The target is an RNA polymerase sigma factor 70 region 4 type 2 domain-containing protein from Bacteroidota.

Target sequence: MTFFRRQTSEKSAYEGLYFRYKHDIFACITRKVENRDDVLDVMQEVCIHLWKSRDKIFSGNAEAIIFNTCKQEISKFYRRTNKKLYSEELFYDLEDSSAQEFKAVKKKEHQLVALEKSIELIIPPLRKTIFKMSKLQGIPHEQIATQLDMSKGAVENQIAKAMIFLKKYHSNC

Starting minibinder sequence: SPRKERIIRKLNRLIAMFRKDPEAVKTLKSVKKSVENGEPLTDEQIKGLIVVLGKLRAARELHGN

The predicted pose of the binder on its target:
């Protein structure tokens, strides 16, 4: 017996799903997109996208599909809006609710000083270079591998070994 | 704008955190001035900001915060 689709009630089922997740979708978008007109535009694109993929949503994990759709449409929006994407997206990586206490800022200062010292102690020099390219400069592992004529696995191994050293160094602080 | 003010507050906090890293402070102050003036960031400013945020993420990963 073949599963059959509710073609005549698909609009009603979709509207129920959208209503259920509407606030979560809005919250997801407004966290990354500030301008209200842009928020509404991205919400409309999410709505269209979810309608087109409704068969997957009705038969699968609706929550995961909906949030992945939000991420995709936000990313598409920023790719279309040029340089604003880079500046605004970078700031969204910062914590909004981080402590404003003087102690918290001083603790971070000391951590960043210790980090700088420990990075310069990474050996051999190739491992240090790969760590800086990946963790500090944000270069994707595949691009590092291409630039250094290494396998992606070898690059990932070097980063893992650098992290083991750094974790050991900072556990004694 | 409220968004501009939030970004400036984050930049000020970063400047305080990176006080002993002159290159990071130079980048952050340059970025702050551009944000205050409503100007887009240059490629050099974005590159420097990526490094600053990379250092913050690495410190977070190593200290669990």
């Amino acid at each position: 017996m073949t599963f059959f689709r509710r073609q005549t009630s698909e609009k009603s089922a979709y509207e129920g799903l959208y209503f259920r997740y509407k606030h979560d979708i809005f919250a997801c978008i407004t966290r990354k997109v500030e301008n209200r007109d842009d928020v509404l535009d991205v919400m409309q694109e999410v709505c269209i996208h979810l309608w087109k993929s409704r068969d997957k949503i009705f038969s699968g994990n609706a929550e995961a599909i909906i949030f992945n759709t939000c991420k995709q449409e936000i990313s598409k929006f920023y790719r279309r809006t040029n340089k604003k994407l880079y500046s605004e997206e970078l700031f969204y990586d910062l914590e909004d609710s981080s402590a404003q206490e003087f102690k918290a800022v001083k603790k971070k200062e000391h951590q960043l000083v210790a980090l700088e010292k420990s990075i310069e102690l990474i050996i051999p020099p190739l491992r240090k270079t790969i760590f800086k390219m990946s963790k500090l400069q944000g270069i994707p592992h595949e691009q590092i591998a291409t630039q250094l004529d290494m396998s992606k696995g070898a690059v990932e191994n070097q980063i893992a070994k650098a992290m083991i050293f750094l974790k050991k160094y900072h556990s004694n602080c | 704008s409220p968004r501009k003010e939030r970004i400036i507050r984050k930049l000020n906090r970063l400047i305080a955190m990176f006080r002993k890293d002159p290159e990071a402070v130079k980048t952050l102050k340059s970025v702050k001035k551009s944000v205050e003036n409503g100007e887009p960031l240059t490629d050099e400013q974005i590159k420097g900001l990526i490094v600053v945020l990379g250092k913050l993420r690495a410190a977070r990963e190593l200290h669990g915060n």

All structures and outcomes here are computed predictions, and none has been tested experimentally.

Problem: In the starting design, our first parent, Leu62 on the binder's third helix rests against target Leu166, Lys167 and His170. Does Leu62Tyr leave binding unchanged?

Solution: No, predicted binding drops sharply, and the parent stays. The mutant cannot be placed reliably on the target. Tyrosine's rigid ring and hydroxyl may fit poorly where leucine sits.

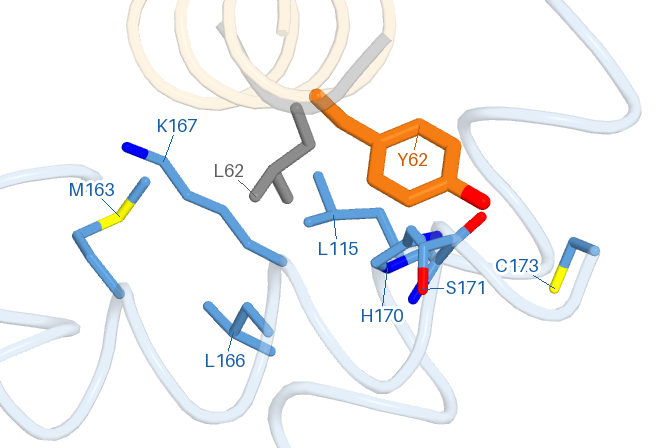
Leu62Tyr overlaid on the parent's pose near target Leu166, Lys167 and His170, with the old side chain gray, the new one orange and target residues blue. Only one of the repeated predictions is pictured each time, with dashes for its possible hydrogen bonds; the discussion ignores those that don't recur across predictions.

Problem: Binder Arg3, on the first helix, forms a salt bridge with target Glu88. Does Arg3Asn affect how the binder binds?

Solution: It doesn't appear to in the prediction, so the parent is kept. Asn3 has no lasting contact, while binder Leu56 picks up target Lys108. The salt bridge seems dispensable.

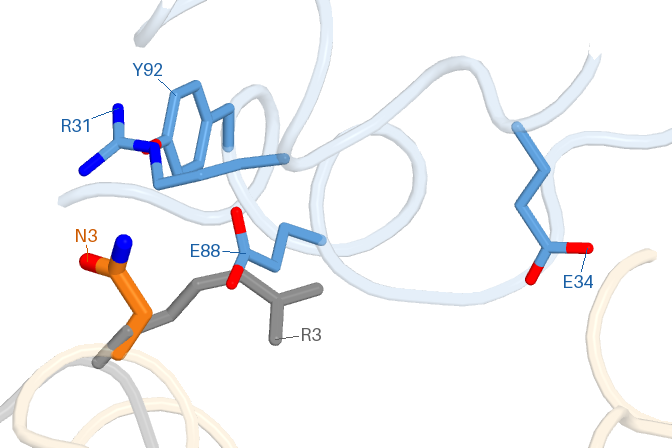
Arg3Asn, with target Glu88 and Tyr92.

Problem: Binder Arg6, on the first helix, has no regular partner, while Leu62 meets target Leu166, Lys167 and His170. Is the effect of Arg6His + Leu62Gly on affinity positive, negative or null?

Solution: Strongly negative, as predicted, and both are discarded. No dependable binding arrangement emerges. Glycine removes a hydrophobic side chain and tends to loosen helices, making it the likelier cause, though it is not tested alone.

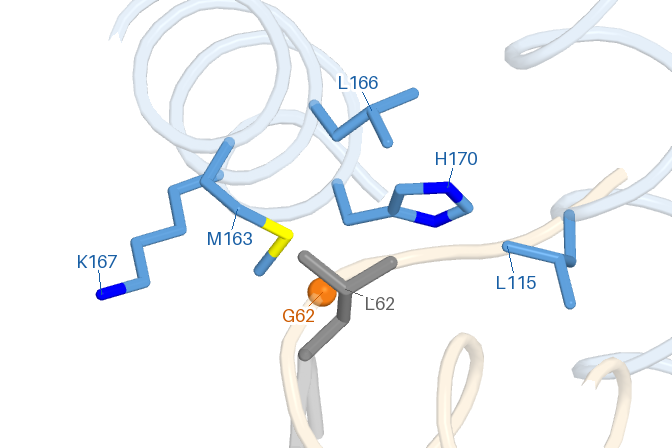
Leu62Gly overlaid on the parent's pose, with target Leu166, Lys167 and His170.

Problem: Binder Ala58, on the third helix, touches target Leu115. How, does Ala58Val change binding?

Solution: It boosts predicted binding, and this mutant becomes the parent. Val58 keeps Leu115 and also reaches target Phe131 and Lys135. Its extra methyl groups probably fill hydrophobic space that alanine leaves empty, outweighing the lost hydrogen bond between binder His63 and target His170.

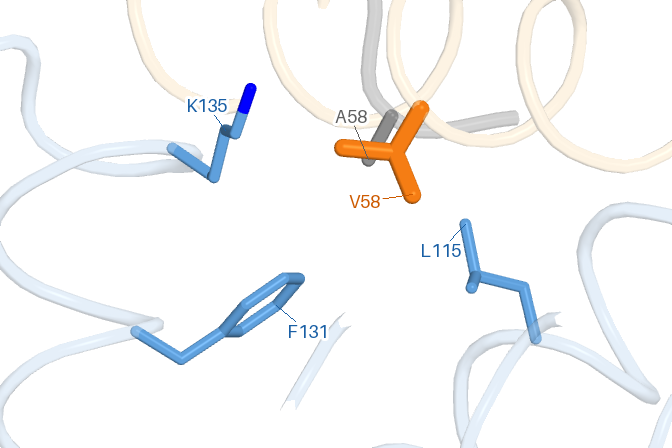
Ala58Val, with target Leu115, Phe131 and Lys135.

Problem: On the parent's first helix, Arg3 pairs with target Glu88 and Glu95, and Arg13 leans on target Phe102. Is binding impaired by Arg3Tyr + Arg13Glu?

Solution: No, predicted binding is preserved, though without a gain the parent stays. Tyr3 only grazes Glu95, and Glu13 finds no consistent partner. Neither arginine seems essential, perhaps because exposed side chains are well satisfied by water.

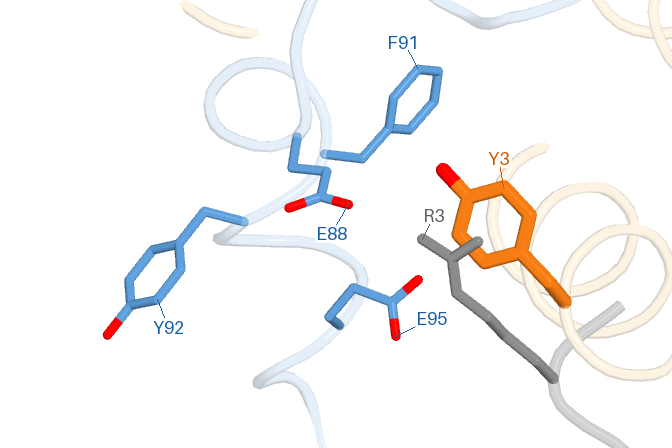
Arg3Tyr, with target Glu88 and Glu95.

Problem: On the binder's third helix, Arg60 forms a salt bridge with target Glu101, and Leu62 lies against target Leu166, Lys167 and His170. Does Arg60Glu + Leu62His reduce affinity?

Solution: Yes, predicted affinity falls steeply, and the pair is dropped. The mutant's position on the target is uncertain. Glu60 could repel Glu101, and histidine may be too polar to replace leucine, but their effects cannot be separated.

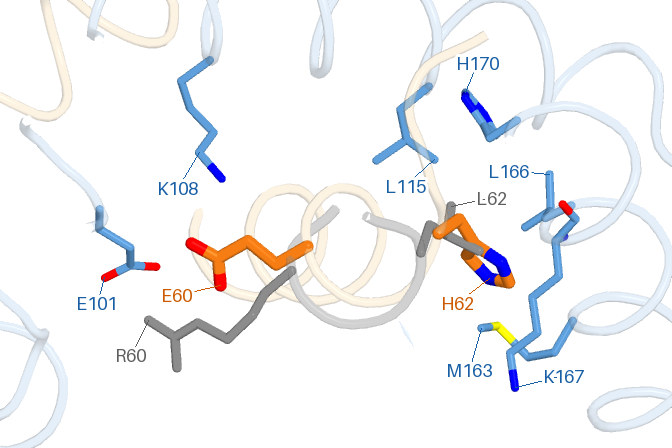
Arg60Glu + Leu62His overlaid on the parent's pose, with target Glu101, Leu166, Lys167 and His170.

Problem: Binder Arg3 pairs with target Glu88 and Glu95, and first-helix Met17 spans target Glu101, Phe102, Val105 and Lys108. Leu62 occupies its usual site. Does Arg3Lys + Met17Ile + Leu62Val leave binding unchanged?

Solution: Yes, predicted binding is about the same, and the parent remains. The binder shifts, with Lys3 touching Glu88 and Ile17 meeting target Val105, Lys108 and Leu112. Val62 retains all of leucine's partners, suggesting that a smaller aliphatic side chain can serve here.

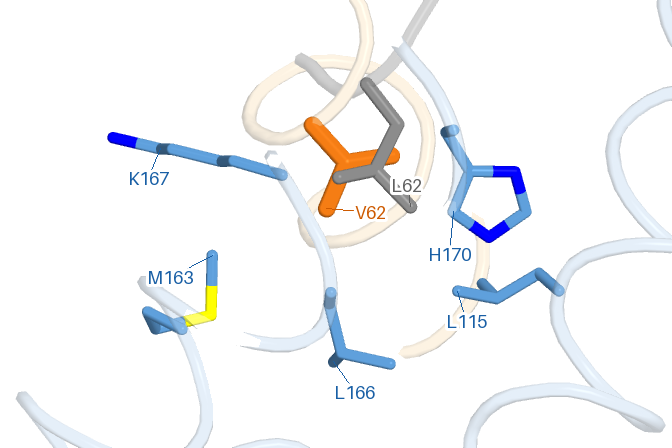
Leu62Val, with target Leu166, Lys167 and His170.

Problem: On the binder's third helix, Ile50 contacts target Leu90 and Gln137, and Leu62 contacts target Leu166, Lys167 and His170. Does Ile50Thr + Leu62Phe affect binding?

Solution: It seems to: predicted binding weakens, so neither is kept. Thr50 holds Gln137 but loses Leu90. Phe62 adds target Leu115 and Met163, yet binder Glu61 loses its salt bridge to target Lys135. Either threonine's reduced hydrophobic surface or the ring's bulk could be responsible.

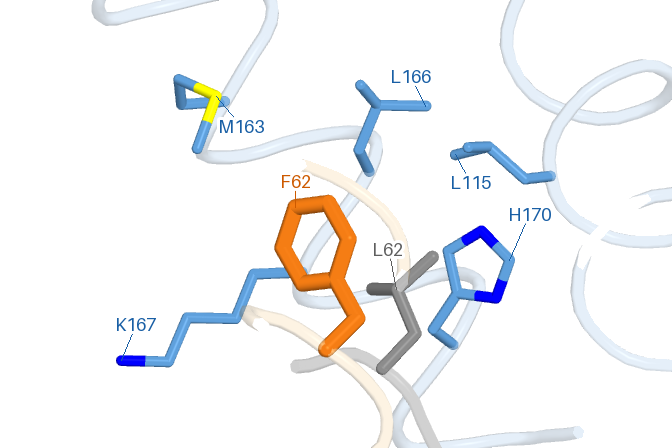
Leu62Phe, with target Leu115, Met163, Leu166, Lys167 and His170.

Problem: Binder Gly38, in the loop after the second helix, makes no sustained target contact. Is the effect of Gly38Ser positive, negative or null?

Solution: Null, according to the prediction, and the parent is retained. Ser38 also stays clear of the target, which probably explains why it matters so little.

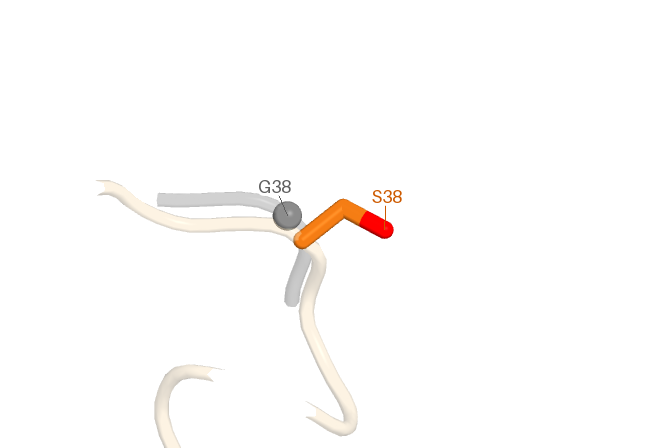
Gly38Ser, with no target residue near enough to draw.

Problem: Binder Leu62 still sits against target Leu166, Lys167 and His170. How does Leu62Asn change binding?

Solution: It severely erodes predicted binding and is discarded. No trustworthy placement is found. Asparagine is close to leucine in size but polar, so this site probably needs hydrophobic character as well as a suitable shape.

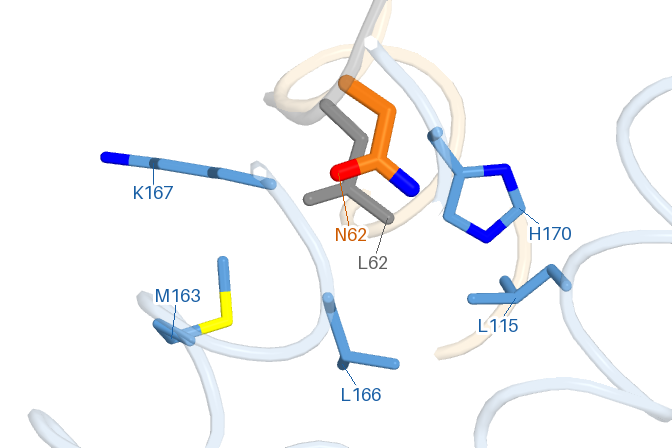
Leu62Asn overlaid on the parent's pose, with target Leu166, Lys167 and His170.

Problem: Binder Val35, on the second helix, and Leu41, in the following loop, both touch target Phe91. Leu62 meets target Leu166, Lys167 and His170. Is binding impaired by Val35Ala + Leu41Trp + Leu62Phe?

Solution: Yes, predicted binding is impaired, and the parent stands. The binder moves, Ala35 loses contact, and Trp41 instead meets target His23 and Phe26, with a backbone hydrogen bond to target Lys22. Phe62 again adds target Leu115 and Met163. Both mutants carrying it fare worse, which casts suspicion on the ring, although giving up Phe91 contacts may also cost here.

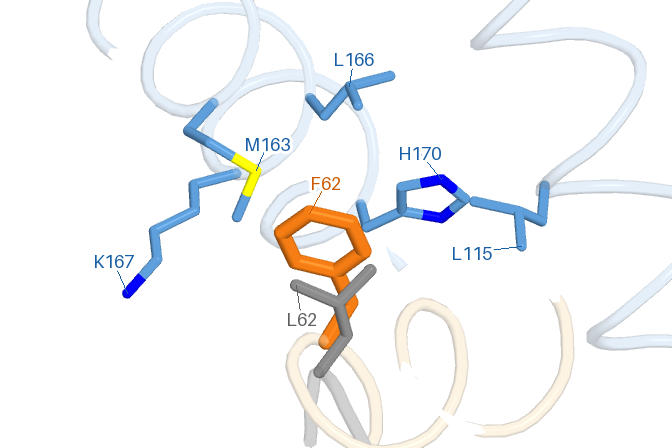
Leu62Phe, with the parent overlaid on the new pose beside target Leu115, Met163, Leu166, Lys167 and His170.

Problem: Binder Met17 covers target Glu101, Phe102, Val105 and Lys108. Its second-helix Glu36 has no partner, and third-helix Ala59 only brushes target Leu112 and Leu115. Does Met17Glu + Glu36Lys + Ala59Val reduce affinity?

Solution: No, it raises predicted affinity, and all three pass into the new parent. In a shifted arrangement, Glu17 lies against Val105 and Lys108, Lys36 remains free, and Val59 nestles against target Gln111, Leu112 and Leu115. Better hydrophobic filling by valine and an acid near Lys108 are both plausible reasons, but neither is isolated.

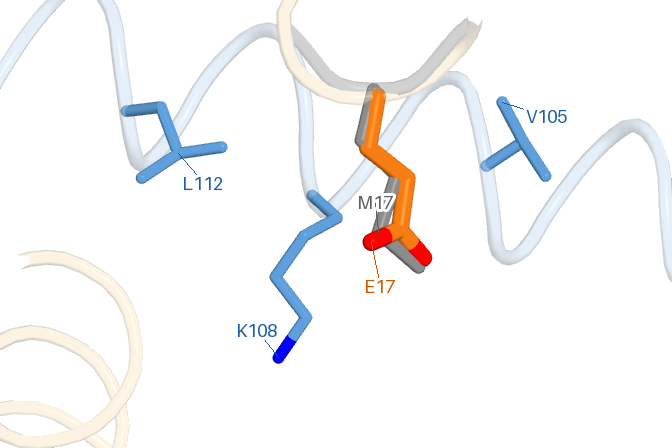
Met17Glu, with the parent overlaid on the new pose beside target Val105, Lys108 and Leu112.

Problem: Binder Glu17 touches target Val105 and Lys108, whereas loop Gly38 and third-helix Arg57 have no persistent contacts. Does Glu17Asp + Gly38His + Arg57Lys leave binding unchanged?

Solution: No, predicted binding goes down, and the parent is kept. The binder repositions, and Asp17 keeps Lys108 but loses Val105. His38 stays free, Lys57 pairs with target Asp93, and binder Leu56 leaves Lys108. Aspartate may be too short, though the other substitutions could contribute.

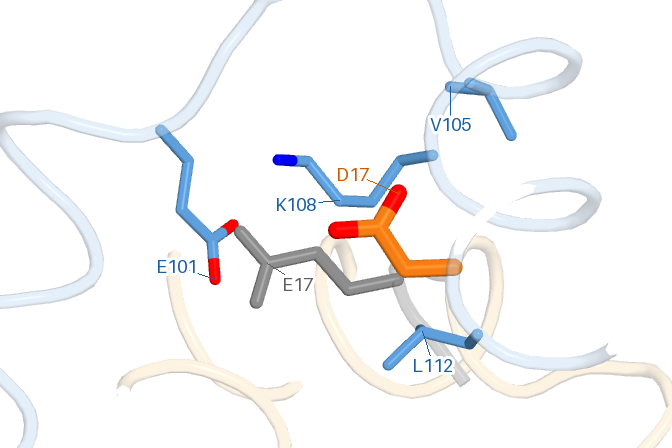
Glu17Asp, with target Val105 and Lys108.

Problem: Binder Phe18, on the first helix, rests on target Leu112, and Ile50 on target Gln137. Does Phe18Met + Ile50Thr affect binding?

Solution: Apparently so: predicted binding weakens, and both are dropped. The binder shifts, yet both contacts survive, and Thr50 adds a hydrogen bond to target Tyr86. Elsewhere, binder Leu56 and Glu61 lose target Lys108 and Met163, respectively. Both Thr50 mutants fall behind, hinting that isoleucine suits this spot better, without proving it.

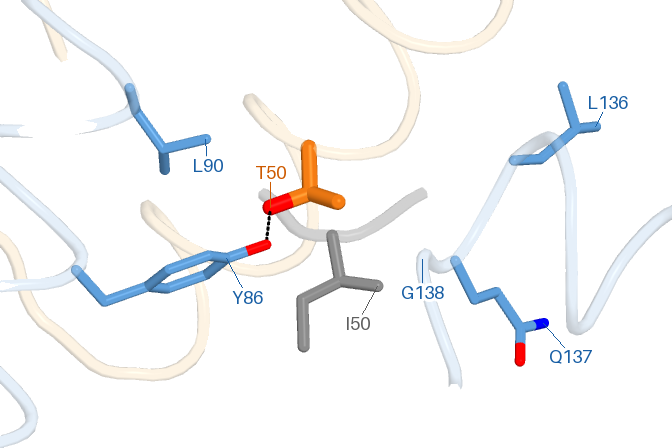
Ile50Thr, with target Tyr86, Leu90 and Gln137.

Problem: Binder loop residue Pro40 touches target Tyr78, while third-helix Leu53 has no stable contact in this parent. Is the effect of Pro40Gly + Leu53Lys positive, negative or null?

Solution: Positive in the prediction, making this mutant the parent. Gly40 skims target Lys83, Lys84 and Tyr86. Lys53 forms a salt bridge with target Asp93, hydrogen-bonds to the backbone of target Leu90 and lies along target Leu94. Lysine's long hydrocarbon stem and charged tip seem suited to this mixed surface, although a more flexible binder loop may share the credit.

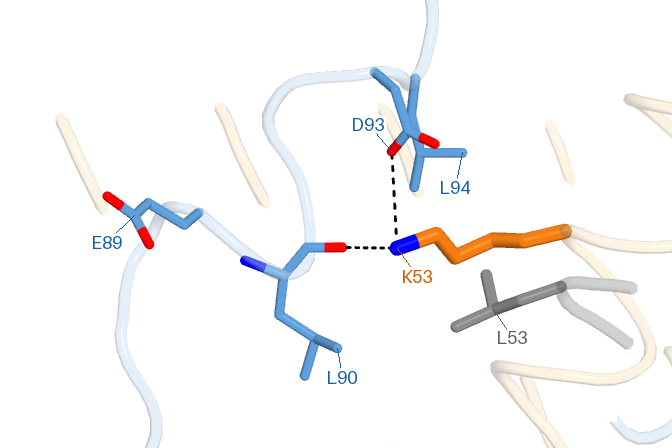
Leu53Lys, with target Leu90, Asp93 and Leu94.

Problem: Binder His63, near the end of the third helix, touches target Gln111 and His170. How does His63Phe change binding?

Solution: It leaves predicted binding about as it is, and is not adopted. Phe63 keeps the same partners, though binder Leu62 loses His170. Either ring seems adequate here.

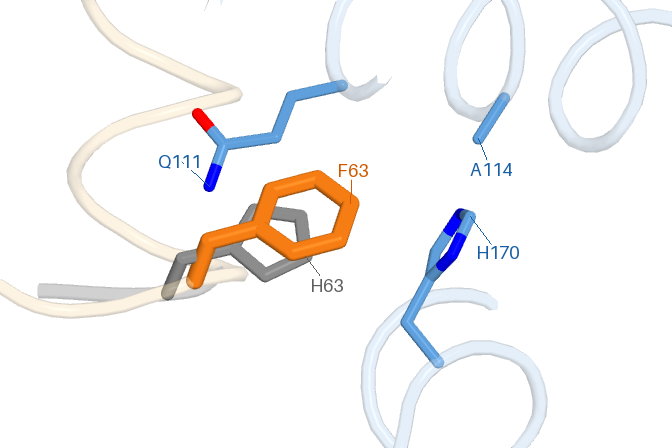
His63Phe, with target Gln111 and His170.

The best design overall carries Met17Glu + Glu36Lys + Pro40Gly + Leu53Lys + Ala58Val + Ala59Val, and is predicted to bind far better than the start.

Final sequence: SPRKERIIRKLNRLIAEFRKDPEAVKTLKSVKKSVKNGEGLTDEQIKGLIVVKGKLRVVRELHGN

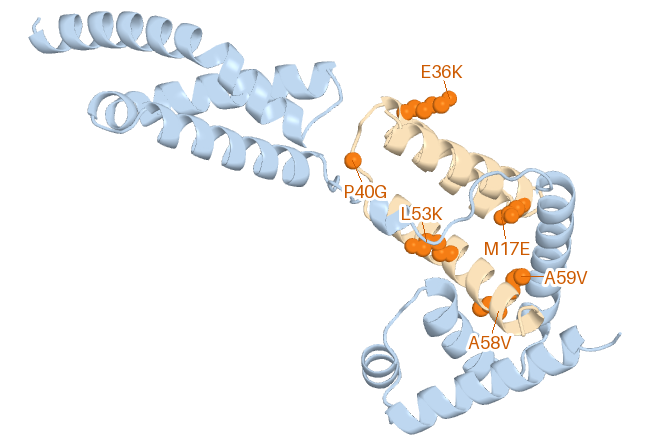
The final complex, with the target pale blue, the binder pale orange and the side chains that differ from the start as orange spheres.

For this target, the predictions favor compact aliphatic side chains along the binder's third helix. Valine at 58, against target Leu115 and Phe131, is the only gain traced to a single substitution, and valine at 59 extends that patch to target Leu112. Position 62, facing target Leu166, Lys167 and His170, favors leucine and appears to tolerate valine. Tyrosine and asparagine are best avoided there, as probably are glycine, histidine and phenylalanine.

With less certainty, since they change only alongside other positions, the predictions favor binder Lys53 beside target Asp93, Glu17 over aspartate beside target Val105 and Lys108, and Ile50 over threonine beside target Gln137. The final model also covers target Phe91 with hydrophobic binder residues Ile7, Leu11, Val31 and Leu49. Binder positions 3, 38 and 63 accept the substitutions tried, and extra contacts alone do not guarantee better predicted binding.